Nanobody variants against an IclR family transcriptional regulator

The target is an IclR family transcriptional regulator from Burkholderiaceae: MMSLVNTAIGRSFAAGMTDDVLAGLLADEPVRLAGRAAQADDAFRARLAQIRDEGLDFAFDAPVPGIATVAAPVFDHTGSIRLVIAIIGSSRGFPRGPDSALAQALLAATRRLSWRFGWIGA

The starting nanobody, numbered sequentially along its chain: DVQLVESGGGLVQPGGSLRLSCAYSGSIYNIVDFDWYRQAPGKERELVAGIGGPNFPYADSTNYADSVKGRFTISRDSAKNTVYLQMNSLKPEDTAVYYCNALDISSTSIPDYWGQGTQVTVSS

Modelled complex:
Amino acid sequence: MMSLVNTAIGRSFAAGMTDDVLAGLLADEPVRLAGRAAQADDAFRARLAQIRDEGLDFAFDAPVPGIATVAAPVFDHTGSIRLVIAIIGSSRGFPRGPDSALAQALLAATRRLSWRFGWIGA
Amino acid sequence: DVQLVESGGGLVQPGGSLRLSCAYSGSIYNIVDFDWYRQAPGKERELVAGIGGPNFPYADSTNYADSVKGRFTISRDSAKNTVYLQMNSLKPEDTAVYYCNALDISSTSIPDYWGQGTQVTVSS
């Protein structure tokens, strides 16, 4: 299981969870056993708010140097996350920012799949 | 690359029915979504119905625009590599060019593929 705090995929899942579910997972032993203590600090919560607003998240050179990821959640009719789609590549030359062609293509894909699962939107 | 060819359009009276077909071929393994869109003259293209790709875990999941719910049914016959749109109780407002679309996640460009379109005209 990826870290909910330190990976773009994990943060994308966390951004779609209720506060109660997230708090329970961050306190649980399995999250700590992934080799990192979970943190619910202000920066992490601000990052989740950004993901909820923008619909995706990036990671560059972390946790793996040389690797970049962009990840976005797919929601269902209850507003819960059904899955996360991630695009992984070399961090050199990887597109940045939510306005990039890659980010916009990913957002379009996850919005269409979310609509398929009955998601009405935020 | 994925190729899509629509057929089955035509002229029909209000209350009538048509079935559109979208034959798909090519590199379809990573198609996660097939959709029907329509575009009426002078209007933007709008999403009408969608169905999951044949190899995706949610292959039988469907959804519809509110304007067609209860009248249109999307389906897929994977043995024939064809997606269908059964259109019943047609109204003049359904007049449009109908396009098949496929969403491919096999590439970081996440390409959309479009058919040429098929005309549906609902008129007395």
């Amino acid at each position: 299981m990826m870290s909910l705090v330190n990976t773009a995929i994990g943060r994308s899942f966390a951004a779609g969870m209720t506060d109660d579910v997230l708090a329970g997972l961050l306190a649980d032993e399995p999250v700590r056993l992934a080799g990192r203590a979970a943190q619910a600090d202000d920066a992490f919560r601000a990052r989740l708010a950004q993901i909820r607003d923008e619909g995706l998240d990036f990671a560059f050179d972390a946790p793996v140097p040389g690797i970049a990821t962009v990840a976005a959640p797919v929601f269902d009719h209850t507003g819960s996350i059904r899955l996360v789609i991630a695009i992984i590549g070399s961090s050199r030359g990887f597109p940045r920012g939510p306005d990039s062609a890659l980010a916009q293509a990913l957002l379009a894909a996850t919005r269409r799949l979310s609509w398929r699962f009955g998601w009405i939107g935020a | 690359d994925v190729q899509l060819v629509e057929s089955g359009g035509g002229l029909v009276q209000p209350g009538g029915s048509l079935r559109l077909s979208c034959a798909y071929s090519g590199s379809i393994y990573n198609i996660v979504d097939f959709d029907w869109y329509r575009q009426a003259p002078g209007k933007e293209r709008e999403l009408v119905a969608g169905i999951g790709g044949p190899n995706f875990p949610y292959a039988d999941s469907t959804n519809y625009a509110d304007s067609v719910k209860g009248r249109f049914t999307i389906s897929r016959d994977s043995a024939k590599n064809t997606v269908y749109l059964q259109m019943n109780s047609l109204k003049p407002e359904d007049t449009a060019v109908y396009y098949c679309n496929a969403l491919d996640i096999s590439s970081t460009s996440i390409p959309d593929y479009w058919g040429q379109g098929t005309q549906v005209t609902v008129s007395s």

All structures and mutation effects described here are computed predictions, not measurements.

(1) The starting design is the first working design, and this variant mutates its CDR3, Asn101 to Arg and Leu103 to Phe. Asn101 hydrogen-bonds to target Arg112, and Leu103 lies against target Ala109 and Arg112. The pair is predicted to be deleterious and is dropped. No reliable pose emerges, but an arginine facing Arg112 would bring like charges together, and phenylalanine may crowd the helix.

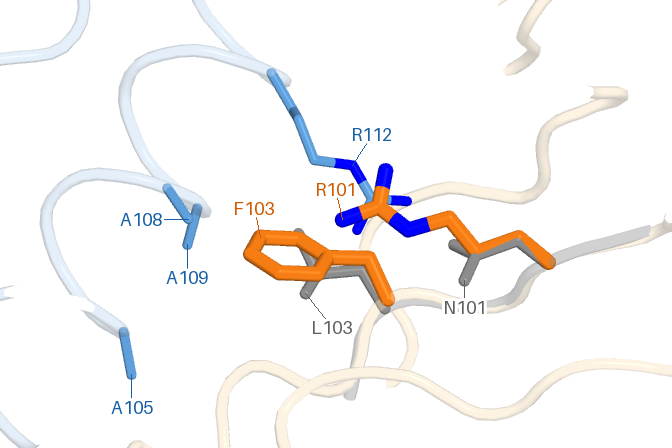
Asn101 to Arg and Leu103 to Phe, overlaid on the working design's pose near target Ala109 and Arg112, with old side chains gray, new ones orange and target residues blue. In every panel, a dashed line is a polar contact in that particular model; only those that persist from model to model count as bonds in the text.

(2) In CDR2, the mutations are Ile51 to Ser and Gly52 to Pro. The Ile51 backbone hydrogen-bonds to target Arg116, which Gly52 only grazes. Computed binding goes down, and the working design stands. The variant cannot be placed with confidence; proline may restrict the backbone that meets Arg116.

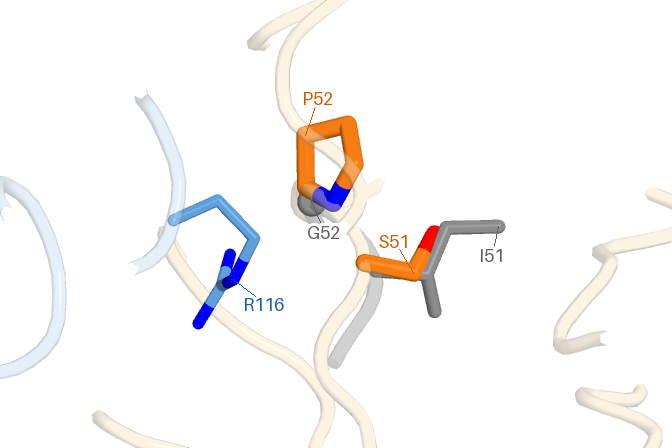
Ile51 to Ser and Gly52 to Pro beside target Arg116.

(3) This variant changes Asp35 to Gln in CDR1 and Asn101 to Trp in CDR3. Both original residues engage target Arg112, through a salt bridge and a hydrogen bond respectively. The change is expected to reduce affinity and is not kept. The pose is uncertain, but losing a negative charge and adding a bulky ring plausibly spoils the polar surroundings of Arg112.

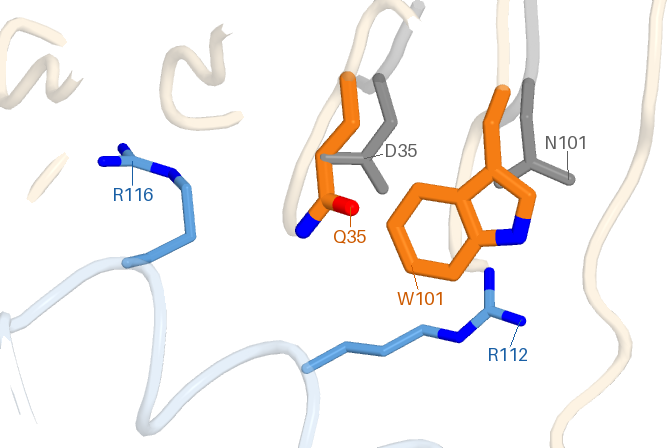
Asp35 to Gln and Asn101 to Trp with target Arg112 and Arg116.

(4) The CDR2 mutations here are Gly52 to Tyr and Tyr58 to Met. Gly52 is at the edge of target Arg116, while Tyr58 rests against target Leu83 and Phe117. The variant is predicted to bind more weakly and is set aside. Without a dependable pose the cause is open, though position 52 may lack room for a ring.

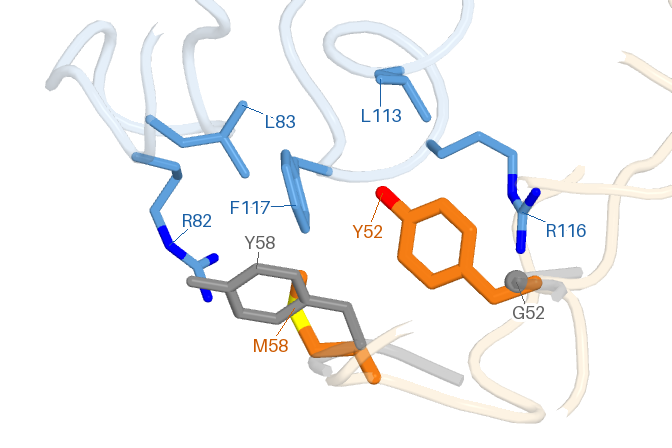
Gly52 to Tyr and Tyr58 to Met near target Leu83, Arg116 and Phe117.

(5) The next variant combines Val32 to Tyr in CDR1 with Leu103 to Ala in CDR3. Val32 touches target Leu113, and Leu103 covers target Ala109 and Arg112. Computed binding falls, so neither is retained. No convincing complex is modelled. Enlarging one nonpolar side chain and shrinking the other could each disturb the fit along the helix.

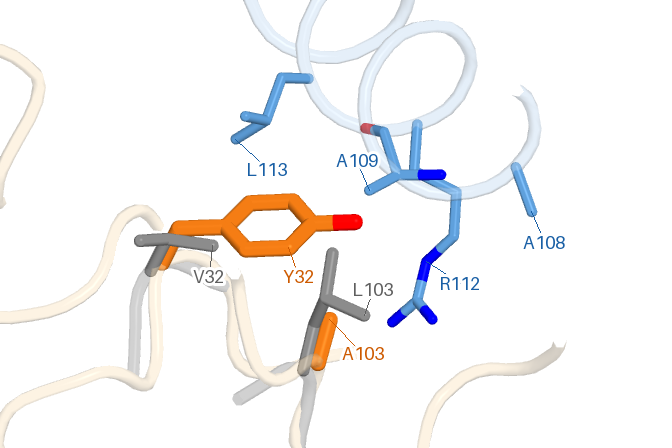
Val32 to Tyr and Leu103 to Ala, overlaid on the working design's pose by target Ala109, Arg112 and Leu113.

(6) CDR3 receives Asn101 to Ala and Ile110 to Leu. Asn101 is a hydrogen-bond partner of target Arg112, and Ile110 nestles among target Ile87, Ala105 and Leu106, where strand meets helix. The mutations are expected to reduce affinity and are discarded. The binding mode is unresolved, but alanine cannot make the side-chain hydrogen bond, and leucine branches differently from isoleucine.

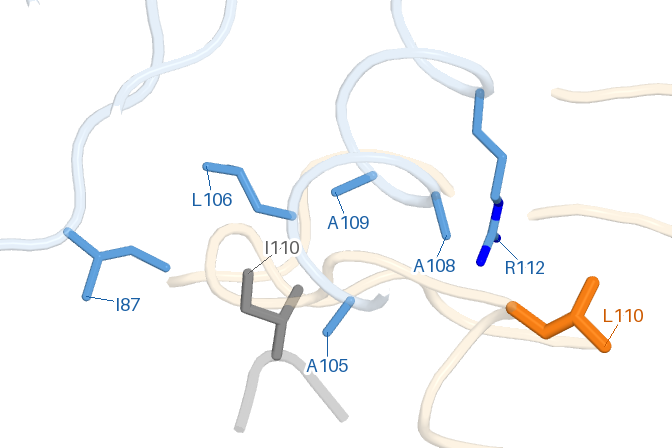
Ile110 to Leu, overlaid on the working design's pose among target Ile87, Ala105 and Leu106.

(7) This variant carries Phe56 to Leu in CDR2 and Asp112 to His in CDR3. Phe56 brushes target Leu83 and Leu113, and binder Asp112 forms a salt bridge with target Arg112. The predicted effect is deleterious, leaving the starting design in place. There is no trustworthy pose, although loss of the charge pair is a reasonable explanation.

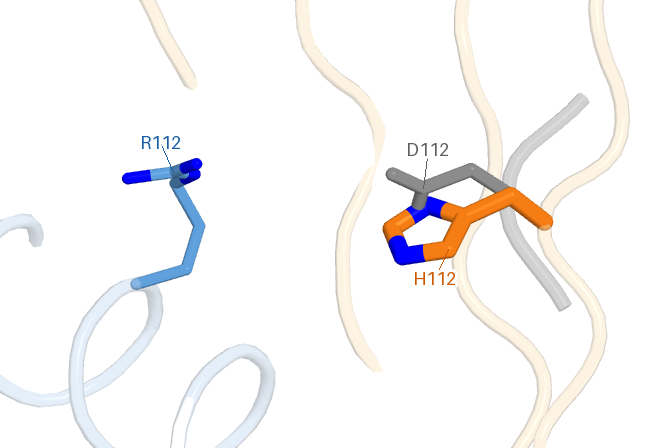
Binder Asp112 to His opposite target Arg112.

(8) The mutations are Asp33 to Glu in CDR1 and Ser107 to Ala in CDR3. Asp33 forms salt bridges with target Arg112 and Arg116 and leans against Leu113 and Arg116; Ser107 has no stable contact. Computed binding goes up sharply, and this becomes the working design. Glu33 now pairs with and lies along Arg116 alone, while Ala107 makes a backbone-to-backbone hydrogen bond with target strand residue Ile88. Arg116 also gains hydrogen bonds from binder Ser61 and the backbones of binder Val32 and Tyr58, though Ser61 leaves target Phe117. The longer acid may hold Arg116 where these partners can reach it, but the two mutations share the credit.

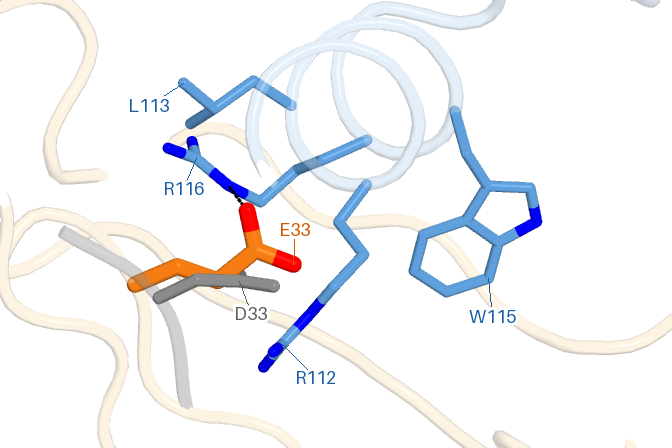
Asp33 to Glu with target Arg112, Leu113 and Arg116.

(9) This variant introduces Asp35 to Glu and Tyr58 to Asp. Asp35 is salt-bridged to target Arg112; Tyr58 now contacts target Arg82 and Phe117 and hydrogen-bonds to Arg116 through its backbone. Much weaker binding is predicted, and the working design is unchanged. No pose is well supported. Glu35 keeps the charge but may be too long for its site, and the effect of removing the ring at 58 cannot be separated here.

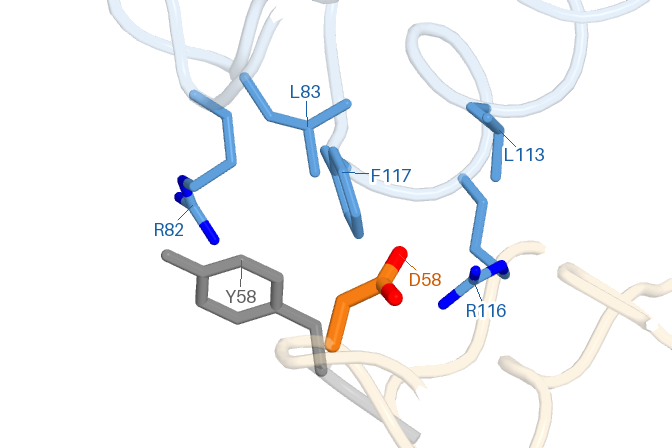
Tyr58 to Asp, overlaid on the working design's pose near target Arg82, Arg116 and Phe117.

(10) Here the changes are Tyr58 to Glu and Ile110 to Val, at the residues facing target Arg82 and Phe117 and the nonpolar Ile87, Ala105 and Leu106 patch, respectively. The pair is predicted to be neutral and is not carried forward. Glu58 forms a salt bridge with Arg82 and keeps the Phe117 contact and the backbone bond to Arg116, while binder Ser61 loses its own backbone bond to Arg116. Val110 reaches the same residues as isoleucine. Both replacements seem tolerated, although a gain at one could mask a loss at the other.

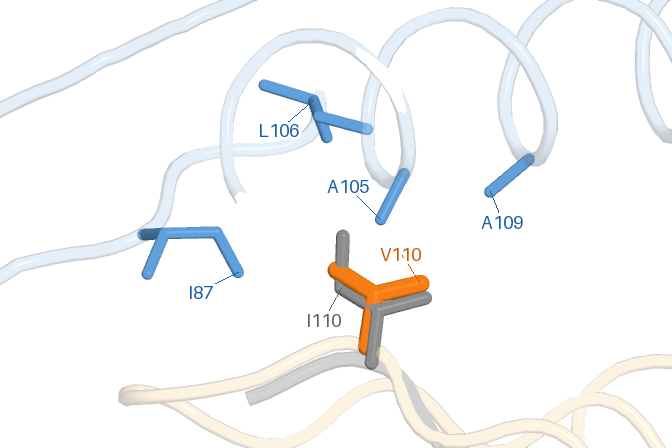
Ile110 to Val against target Ile87, Ala105 and Leu106.

(11) The variant makes Glu33 to Leu and Ala107 to Ser. Glu33 is salt-bridged to target Arg116, and Ala107 is backbone-bonded to target Ile88. Computed binding goes down, so Glu33 and Ala107 stay. Leu33 touches Arg112 and Arg116 but cannot pair with their charges, and binder Tyr58 and Ser61 each lose a hydrogen bond to Arg116. Ser107 preserves the Ile88 bond, which suggests that the lost acid matters more.

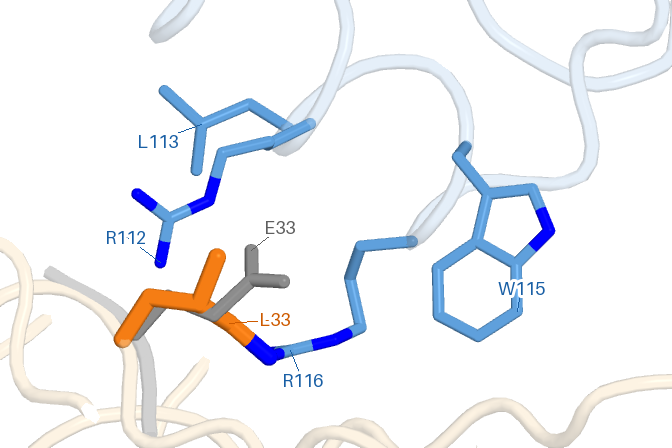
Glu33 to Leu with target Arg112 and Arg116.

(12) This variant pairs Gly52 to Pro, on the fringe of target Arg116, with Ile110 to Arg, at the contact with target Ile87, Ala105 and Leu106. It is expected to reduce affinity greatly and is rejected. The model finds no settled pose. A long, charged side chain is a poor match for that hydrophobic patch, and proline may again strain CDR2.

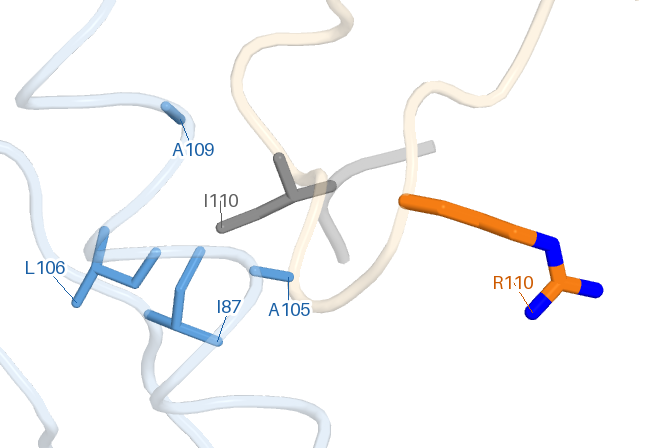
Ile110 to Arg, overlaid on the working design's pose at target Ile87, Ala105 and Leu106.

(13) Within CDR3, the mutations are Asp104 to Ser and Ser106 to Thr. Asp104 has no persistent target contact, and Ser106 only skims target Ile87. The variant is predicted to bind more tightly and becomes the working design. Ser104 and Thr106 touch the target no more than their predecessors, so the contacts do not explain the gain. An effect on loop conformation is possible.

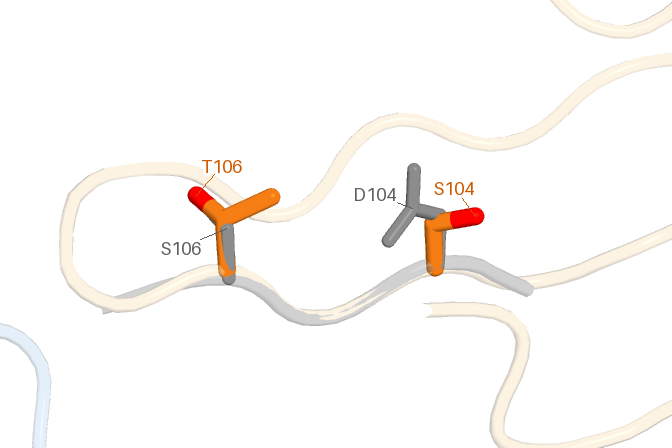
Asp104 to Ser and Ser106 to Thr, with no target residue near enough to draw.

(14) The next mutations are Tyr58 to Asp in CDR2 and Pro111 to Thr in CDR3. Tyr58 sits against target Arg82 and Phe117, with its backbone bonded to Arg116, whereas Pro111 makes no lasting contact. The pair is predicted to be beneficial, and both enter the working design. Asp58 adds a salt bridge to Arg82 and retains the other interactions, although binder Ser61 loses its backbone bond to Arg116. Thr111 stays clear of the target. The charge pair may help, but Glu58 also made it in variant 10 without a net gain, and Thr111 could act through the loop. That Asp58 is accepted here points to Glu35 as the likelier liability in variant 9.

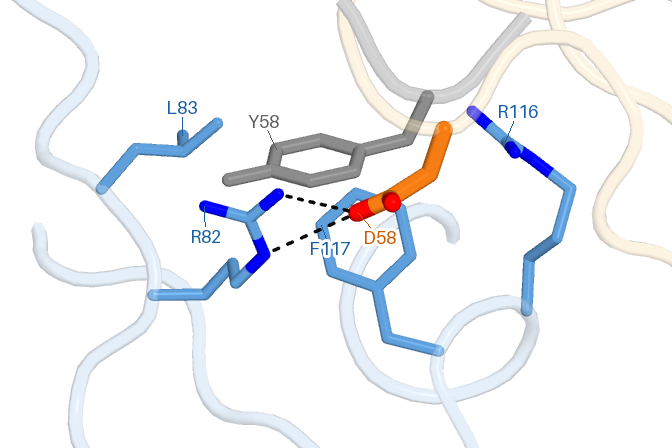
Tyr58 to Asp with target Arg82, Arg116 and Phe117.

(15) This variant has Asp35 to Trp in CDR1 and Gly50 to Ile in CDR2. Asp35 pairs with target Arg112, and Gly50 makes only glancing contact with target Trp115 and Arg116. Computed binding drops steeply, and neither is adopted. Trp35 lies against Arg112 without a salt bridge, and Ile50 presses against Trp115 and Arg116. Binder Glu33 shifts its packing from Arg116 to target Leu113, which binder Val32 no longer touches. The added bulk probably disturbs the fit while leaving Arg112 short of an acidic partner.

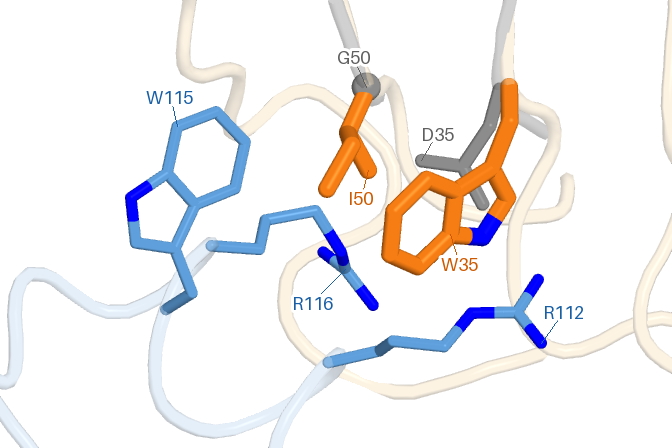
Asp35 to Trp and Gly50 to Ile with target Arg112, Trp115 and Arg116.

(16) The mutations are Asp58 to Thr and Leu103 to Tyr. Asp58 engages target Arg82, Arg116 and Phe117, and Leu103 rests on target Ala109 and Arg112. The pair is predicted to be strongly deleterious and is not retained. The pose is indeterminate, but threonine cannot form the Arg82 salt bridge, and a ring at 103 may fit poorly, as suspected in variant 1.

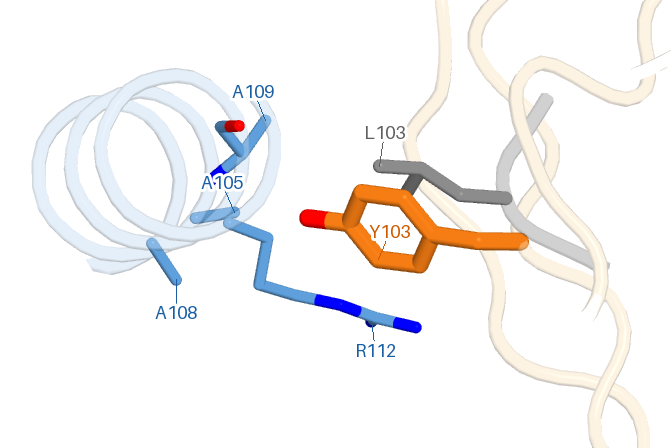
Leu103 to Tyr near target Ala109 and Arg112.

The best design overall is variant 14, which carries Asp33 to Glu, Tyr58 to Asp, Asp104 to Ser, Ser106 to Thr, Ser107 to Ala and Pro111 to Thr. It is predicted to bind far more tightly than the starting design, with moderate confidence in the modelled interface.

Its sequence is: DVQLVESGGGLVQPGGSLRLSCAYSGSIYNIVEFDWYRQAPGKERELVAGIGGPNFPDADSTNYADSVKGRFTISRDSAKNTVYLQMNSLKPEDTAVYYCNALSITATSITDYWGQGTQVTVSS

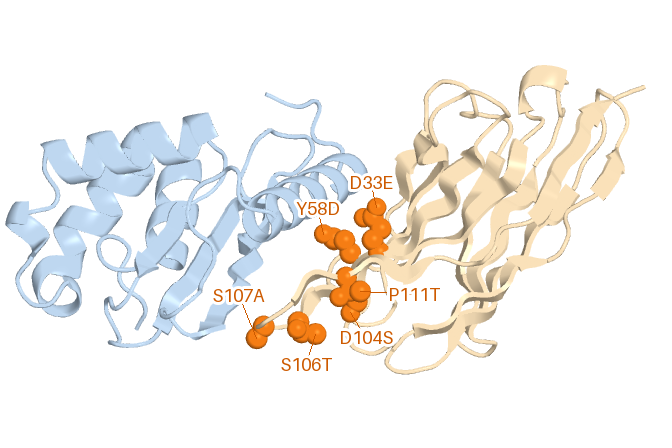
The whole final complex, with the target pale blue, the binder pale orange and side chains that differ from the start as orange spheres.

The predictions favor a binder that meets the target's arginines with acidic and polar groups. Target Arg112 takes salt bridges from binder Asp35 and Asp112 and hydrogen bonds from binder Tyr37 and Asn101. Target Arg116 takes binder Glu33, along with hydrogen bonds from Ser61 and the backbones at 32 and 58. Target Arg82 accepts an acid at binder position 58, where aspartate appears in the best design.

Around these charges, the predictions favor closely fitting nonpolar side chains. Binder Ile110, or possibly valine, suits target Ile87, Ala105 and Leu106, while binder Leu103 covers Ala109 and Val32 covers Leu113. Binder Phe56 meets target Leu83 and Leu113, and framework Leu47 and Asn63 meet target Trp115. Along the target strand, binder Ile105 contacts Ile85 and the backbone at 107 bonds to Ile88.

The disfavored variants replace binder Asp35, Asn101, Leu103 or Asp112, remove the charge at 33, enlarge Gly50 or Gly52, or put arginine at 110. Because every variant carries two mutations, these cautions are inferences from paired changes.